Side-chain preferences of a nanobody against a RelE-family toxin

The target was a RelE-family toxin from a Bacteroidota toxin-antitoxin system. Its site comprised two helices, their connecting loop and an adjacent strand. All structures, and every gain, loss or tie reported here, were computational estimates rather than measurements.

Target sequence: MKVKWAHKAKIDYVDTLSYWKDRNGSTLYPQKIDTAVLKLEKEIAANPYFLAKYNNNLNLYRRSLMRGKYYLYYHIDEYNGVITIARFRSARQIPL

Starting nanobody: EVQLVESGGGLVQAGGSLRLSCVASGIGYNILVAAWYRQPPGNERDWVATIMPSQIDYADSVKGRFTVSRDNAKNTLYLQMNSLEPEDTATYYCWDIISRIWGQGTLVTVSS

Backbone model:
């Protein structure tokens, strides 16, 4: 299936990577996040339901990365074959 | 000190192709979230494309003709430009969104 990012998720991602780059003075940790996200995108595209938790109120699936430090929240449109990343959140943020 | 260096610009006939490269120099810096912009002669910089993890967004004027890619092993962002038109004549810049750094630009001239 094809993976796309909603506007709010793009902002979430840029904000997170920029925060760590600014705090650390390098992109080493941001790169680690980016590598993990790319891997998870491929896994979700291949099998979107595997290891996912579902929230009925939000109609979103959730998967974790980096040992539970971050979450991808996504919608599955099986009819159009599209997965939309709705949010990218740190585990330290208030749950959706 | 981190610099972005674009290369691959030049003179090409309409209908031709070019591939631009943008390389980050500097220890501990990698291109992660980035964009291509272009500045036609006598005009402002226009957005061309943005790359995120797996998603690439394009300006309508270049959709289907331009392709962005990222090679993490080489720390390089690419812009493949096909079916070039005279209106594509511009100085092309890469912009690192995370580090907030512009490259110096590479000139592309498309002749009839």
């Amino acid at each position: 299936m094809k993976v796309k990012w909603a506007h709010k998720a793009k902002i979430d991602y840029v904000d997170t990577l920029s925060y760590w780059k600014d705090r650390n003075g390098s992109t080493l940790y941001p790169q680690k996040i980016d590598t993990a996200v790319l891997k998870l995108e491929k896994e979700i595209a291949a099998n979107p339901y595997f290891l996912a938790k579902y929230n009925n109120n939000l109609n979103l699936y959730r998967r974790s990365l980096m040992r539970g430090k971050y979450y991808l929240y996504y919608h599955i449109d099986e009819y159009n074959g599209v997965i939309t990343i709705a949010r990218f959140r740190s585990a330290r943020q208030i749950p959706l | 000190e981190v610099q972005l260096v674009e290369s691959g610009g030049g003179l090409v006939q309409a209908g031709g192709s070019l591939r631009l490269s943008c390389v980050a120099s500097g220890i501990g810096y990698n291109i992660l979230v980035a964009a291509w912009y272009r500045q036609p002669p006598g005009n402002e910089r226009d957005w061309v494309a943005t790359i995120m993890p797996s998603q690439i967004d394009y300006a309508d004027s270049v959709k289907g003709r331009f392709t962005v890619s990222r090679d993490n092993a080489k720390n390089t962002l690419y812009l493949q430009m096909n079916s070039l038109e005279p209106e594509d004549t511009a100085t092309y810049y890469c912009w690192d969104i995370i580090s907030r750094i512009w490259g110096q630009g590479t000139l592309v001239t498309v002749s009839s």

Numbering runs sequentially along each chain, without an antibody scheme. Each candidate was built on and compared with the reference, the best design up to that point.

1. With Q55E in CDR2, the nanobody was predicted to grip the target about equally well. Glutamate kept the hydrogen bond to the backbone of target W5 and formed a salt bridge with target K10, but stopped packing against W5. These changes may have cancelled, and the mutation was not kept.

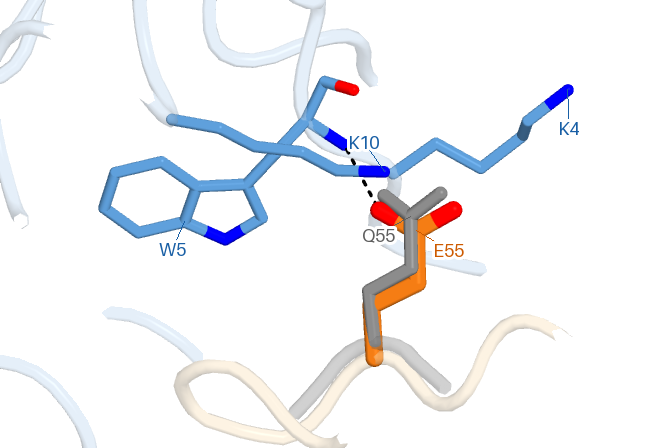
Q55E near target K4, W5 and K10, with the old side chain gray, the new one orange and target residues blue. Only one of the repeated predictions is pictured each time, with dashes for its possible hydrogen bonds; only those that persist from model to model count as bonds in the text.

2. R100K in CDR3 gave a predicted affinity gain and became the reference. Arginine had formed a salt bridge with target D22, whereas lysine made no stable contact. Elsewhere, binder M52 gained packing against target W5, and binder N30 lost a hydrogen bond to target T27. These contacts did not readily explain the gain.

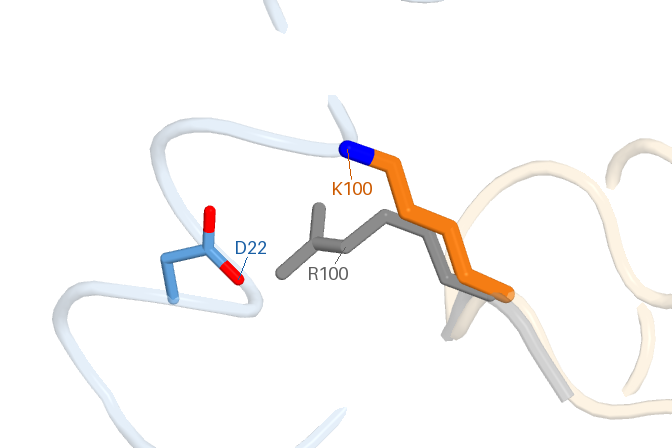
R100K near target D22.

3. Given G28M in CDR1, the candidate was expected to equal the reference, which was retained. Methionine preserved glycine's backbone hydrogen bonds to target T27 and added packing against target S26 and L28, while binder Y29 lost contact with target K21.

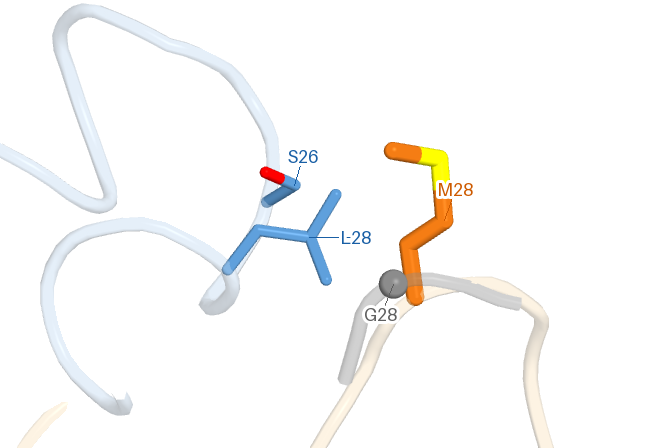
G28M near target S26 and L28.

4. I98P in CDR3 probably caused a large loss of affinity, according to the prediction, and was rejected. Isoleucine had rested against target V14, L17 and K21, along one helix. The candidate could not be placed reliably, so its contacts were unknown; proline may have distorted the loop while removing useful hydrophobic surface.

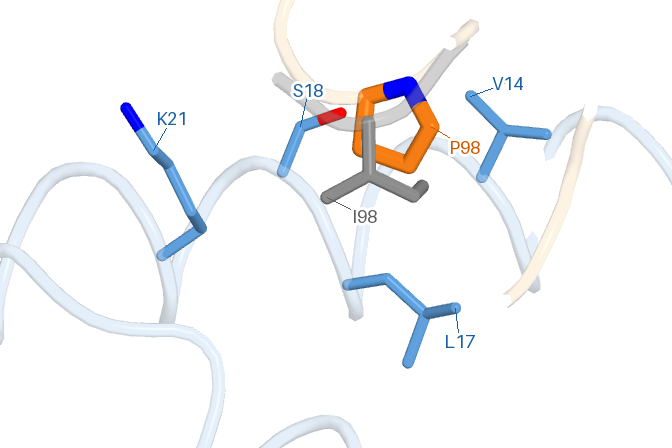
I98P near target V14, L17, S18 and K21.

5. In predicted binding, I98W+S99D in CDR3 was a large step backward and was discarded. The pair replaced the helix-packing isoleucine and a serine that only grazed target K21 and T27. No dependable complex emerged. Tryptophan's bulk or aspartate's charge could have been responsible.

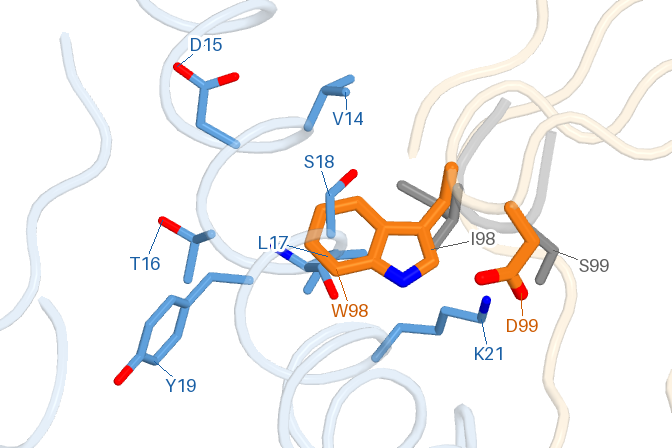
I98W+S99D laid onto the earlier design's pose, near target V14 through Y19 and K21.

6. P53A in CDR2 greatly improved predicted binding and was carried forward. Proline had touched target W5, Y13, V37 and L38; alanine touched only W5 and Y13, and binder N30 regained its hydrogen bond to target T27. A smaller, less constrained residue may have let the loops settle better despite contacting less of the target here.

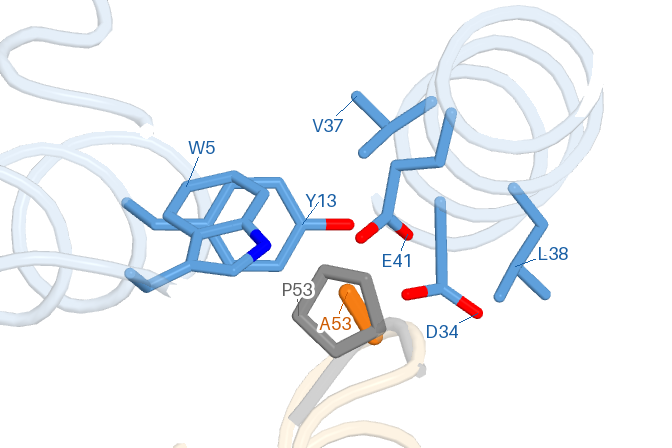
P53A near target W5, Y13, D34, V37, L38 and E41.

7. With I98Q, the nanobody was predicted to hold the target less well, and isoleucine stayed. Glutamine contacted target L17 and hydrogen-bonded to its backbone, but lost the packing against V14 and K21. Binder V33 and I97 also lost contact with target Y13 and V14, respectively. A polar bond apparently could not replace this hydrophobic packing.

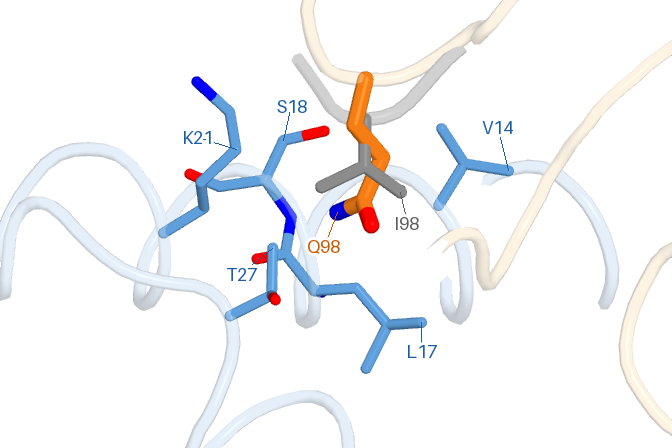
I98Q near target V14, L17, S18, K21 and T27.

8. L32I+I98L, spanning CDR1 and CDR3, gave predicted parity and was not kept. Binder position 32 exchanged target L17 for T27 while retaining P30, Q31 and D34; position 98 exchanged target V14 for S18 while retaining L17 and K21. Binder N30 lost a hydrogen bond to target T27 and its contacts with Q31. The swaps seemed tolerable together, perhaps because both preserved size and hydrophobicity.

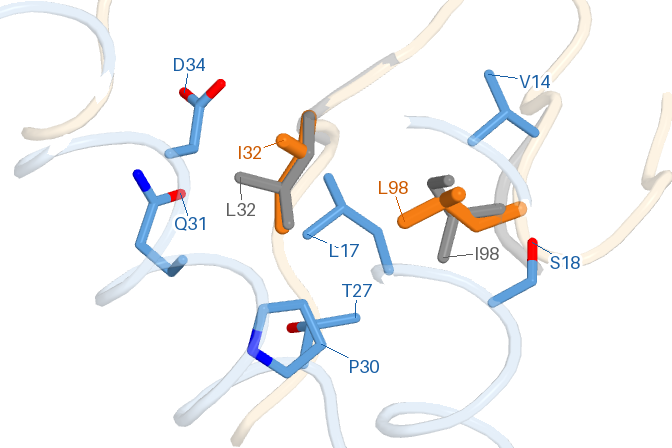
L32I+I98L near target V14, L17, S18, T27, P30, Q31 and D34.

9. Given G28S, the candidate was expected to match the reference, and glycine stayed. Serine added contact with target L28 and kept the backbone hydrogen bonds to target T27. As with methionine, the main chain appeared to matter more than the side chain.

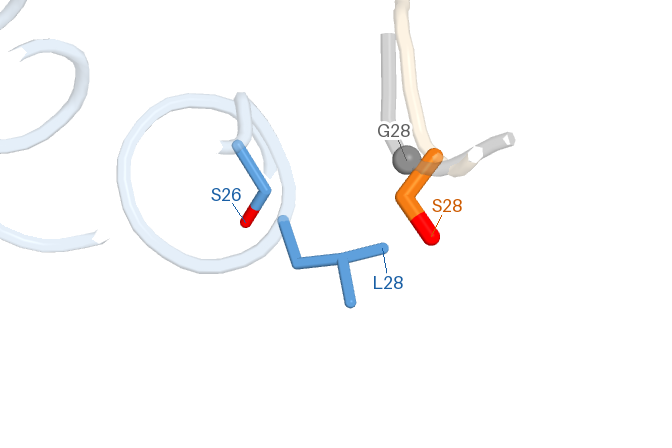
G28S near target S26 and L28.

10. M52L+Q55N in CDR2 was judged a probable gain in computed affinity and became the reference. Leucine packed against target W5, K10 and Y13, as methionine had. Asparagine retained glutamine's packing and backbone hydrogen bond with target W5 but no longer touched K10. Shorter, less flexible side chains may have cost less to order, although neither mutation could be credited alone.

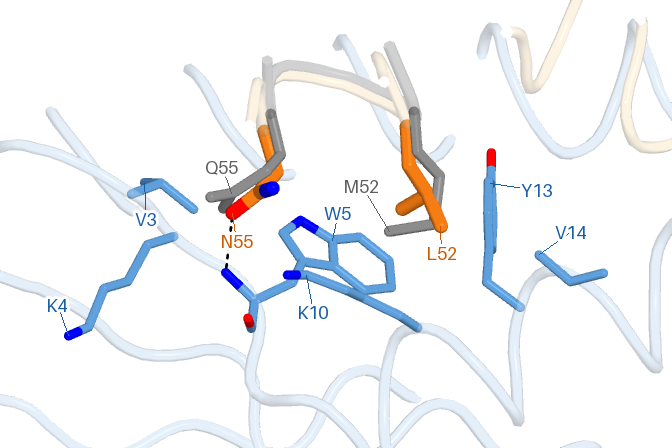
M52L+Q55N near target V3, K4, W5, K10, Y13 and V14.

11. In modelled binding, Y29H+L52N was a major setback and was rejected. Histidine, like tyrosine, scarcely reached the target. Asparagine at 52 hydrogen-bonded to the backbone of target K10 but lost leucine's packing against W5 and Y13. Binder N55 lost its hydrogen bond to target W5, although binder A53 gained contact with Y13. Placing a polar group against aromatic rings was a plausible cause, but was not tested separately.

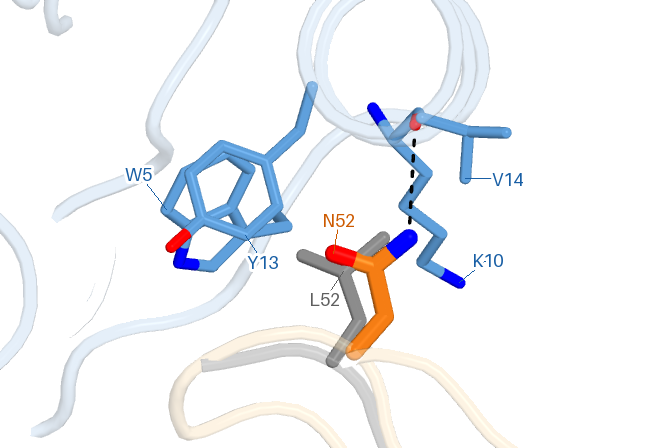
L52N near target W5, K10, Y13 and V14.

12. Y29L+S54K sharply reduced predicted binding and was discarded. Binder Y29 had only brushed target T27, whereas S54 in CDR2 had hydrogen-bonded to target E41 through both backbone and side chain. The candidate's placement was too uncertain to assign contacts. Lysine, though complementary in charge, may have been too long for that arrangement; a contribution from Y29L could not be excluded.

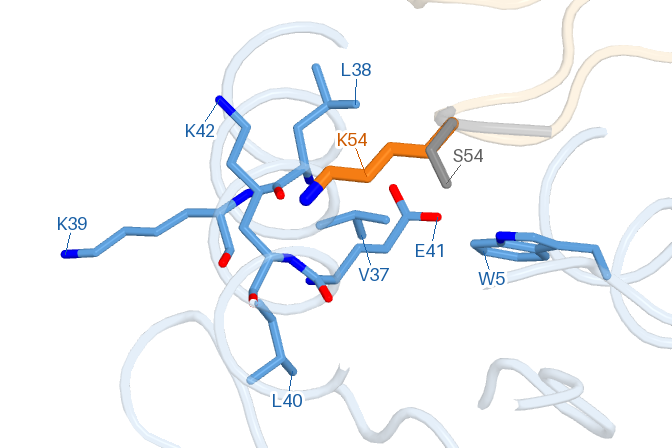
S54K laid onto the earlier design's pose, near target W5 and V37 through K42.

13. With Y29T in CDR1, the predicted grip was about the same, and the reference stood. Both residues made only glancing contact with target T27. The aromatic ring thus seemed dispensable, pointing indirectly to positions 52 and 54 in the preceding losses.

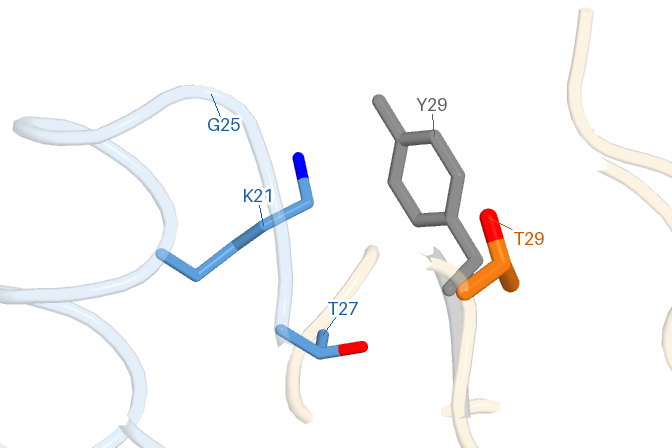
Y29T near target K21, G25 and T27.

14. S99F gave parity in predicted affinity and was not adopted. Phenylalanine packed against target K21 and T27, which serine had hardly reached. These residues may have offered too little hydrophobic surface to reward a ring.

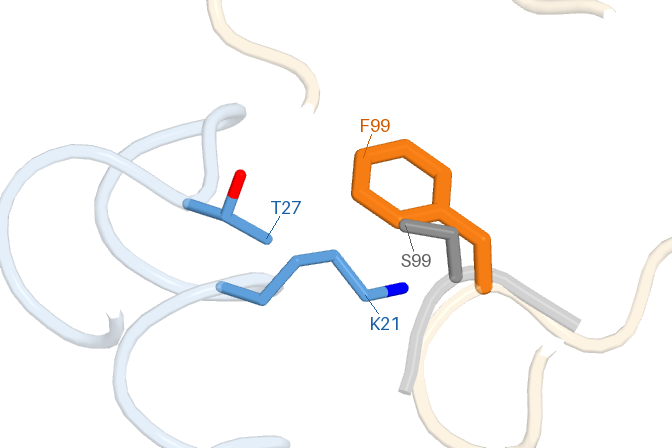
S99F near target K21 and T27.

15. Given G28L+S99N, the candidate was expected to bind about as well as the reference, which was retained. Leucine added packing against target S26 and preserved the backbone bonds to T27, while asparagine remained as peripheral as serine. Binder Y29 gained packing and a hydrogen bond with target G25, without evident benefit.

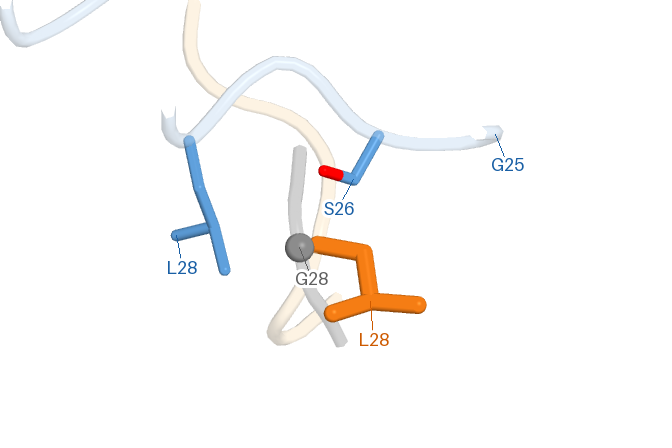
G28L near target G25, S26 and L28.

16. A53R was judged a probable large loss in computed affinity and was rejected. Alanine had contacted only target W5 in this reference; arginine added packing against V37 and L38 and salt bridges with D34 and E41. Binder N30 and N55 gained contacts with target Q31 and K10, respectively, but G28 and N30 lost their backbone hydrogen bonds to target T27. Accommodating arginine may have shifted the nanobody and pulled CDR1 from its anchor.

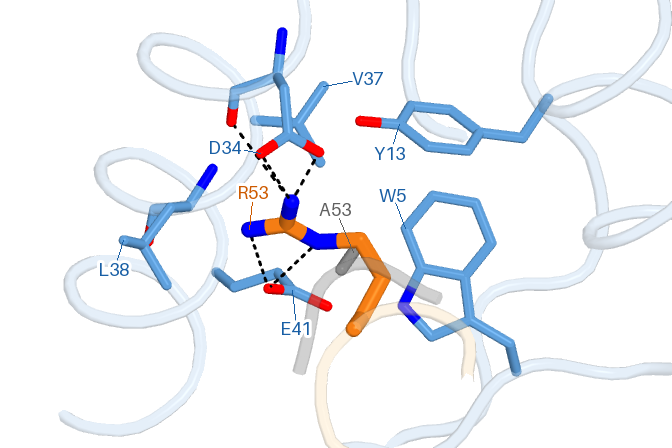
A53R near target W5, Y13, D34, V37, L38 and E41.

The best design overall was candidate 10, carrying M52L+P53A+Q55N+R100K. It was predicted to bind far better than the starting nanobody, with a confidently modelled interface.

Final nanobody: EVQLVESGGGLVQAGGSLRLSCVASGIGYNILVAAWYRQPPGNERDWVATILASNIDYADSVKGRFTVSRDNAKNTLYLQMNSLEPEDTATYYCWDIISKIWGQGTLVTVSS

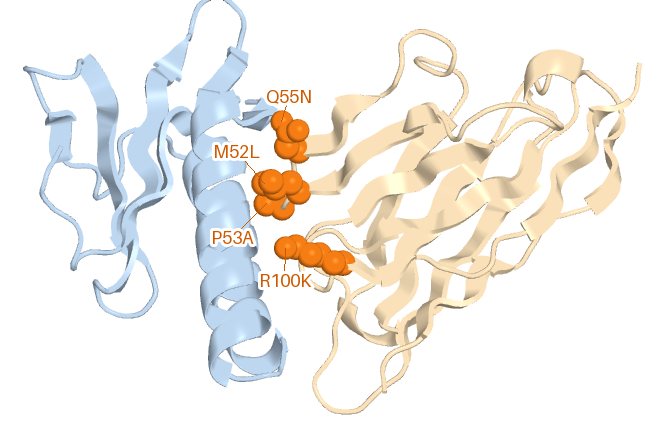
The final complex, with the target pale blue, the nanobody pale orange and side chains differing from the start as orange spheres.

The predictions favored a hydrophobic core bordered by short polar contacts. Binder L52 covered target W5, K10 and Y13 beside a small A53, and an aliphatic residue at binder 98 lay against the helix bearing target V14, L17 and K21. Binder L32, V33 and I97 completed this packing. Around it, the backbone of binder G28 and N30 held target T27, S54 bonded to target E41, and N55 bonded to the backbone of target W5. Salt bridges from binder D57 to target K10 and from framework R70 to target D34 were present in the start and final designs but were not tested. Lysine was favored over arginine at binder 100 for unclear reasons, while the side chains at 28, 29 and 99 appeared flexible in their requirements.

The predictions argued against proline or arginine at binder 53 and proline or glutamine at 98. On the weaker evidence of paired mutations, they also disfavored asparagine at 52, lysine at 54 and I98W+S99D. Overall, they favored compact side chains that preserved the hydrophobic packing and backbone anchors over those that merely added contacts or salt bridges.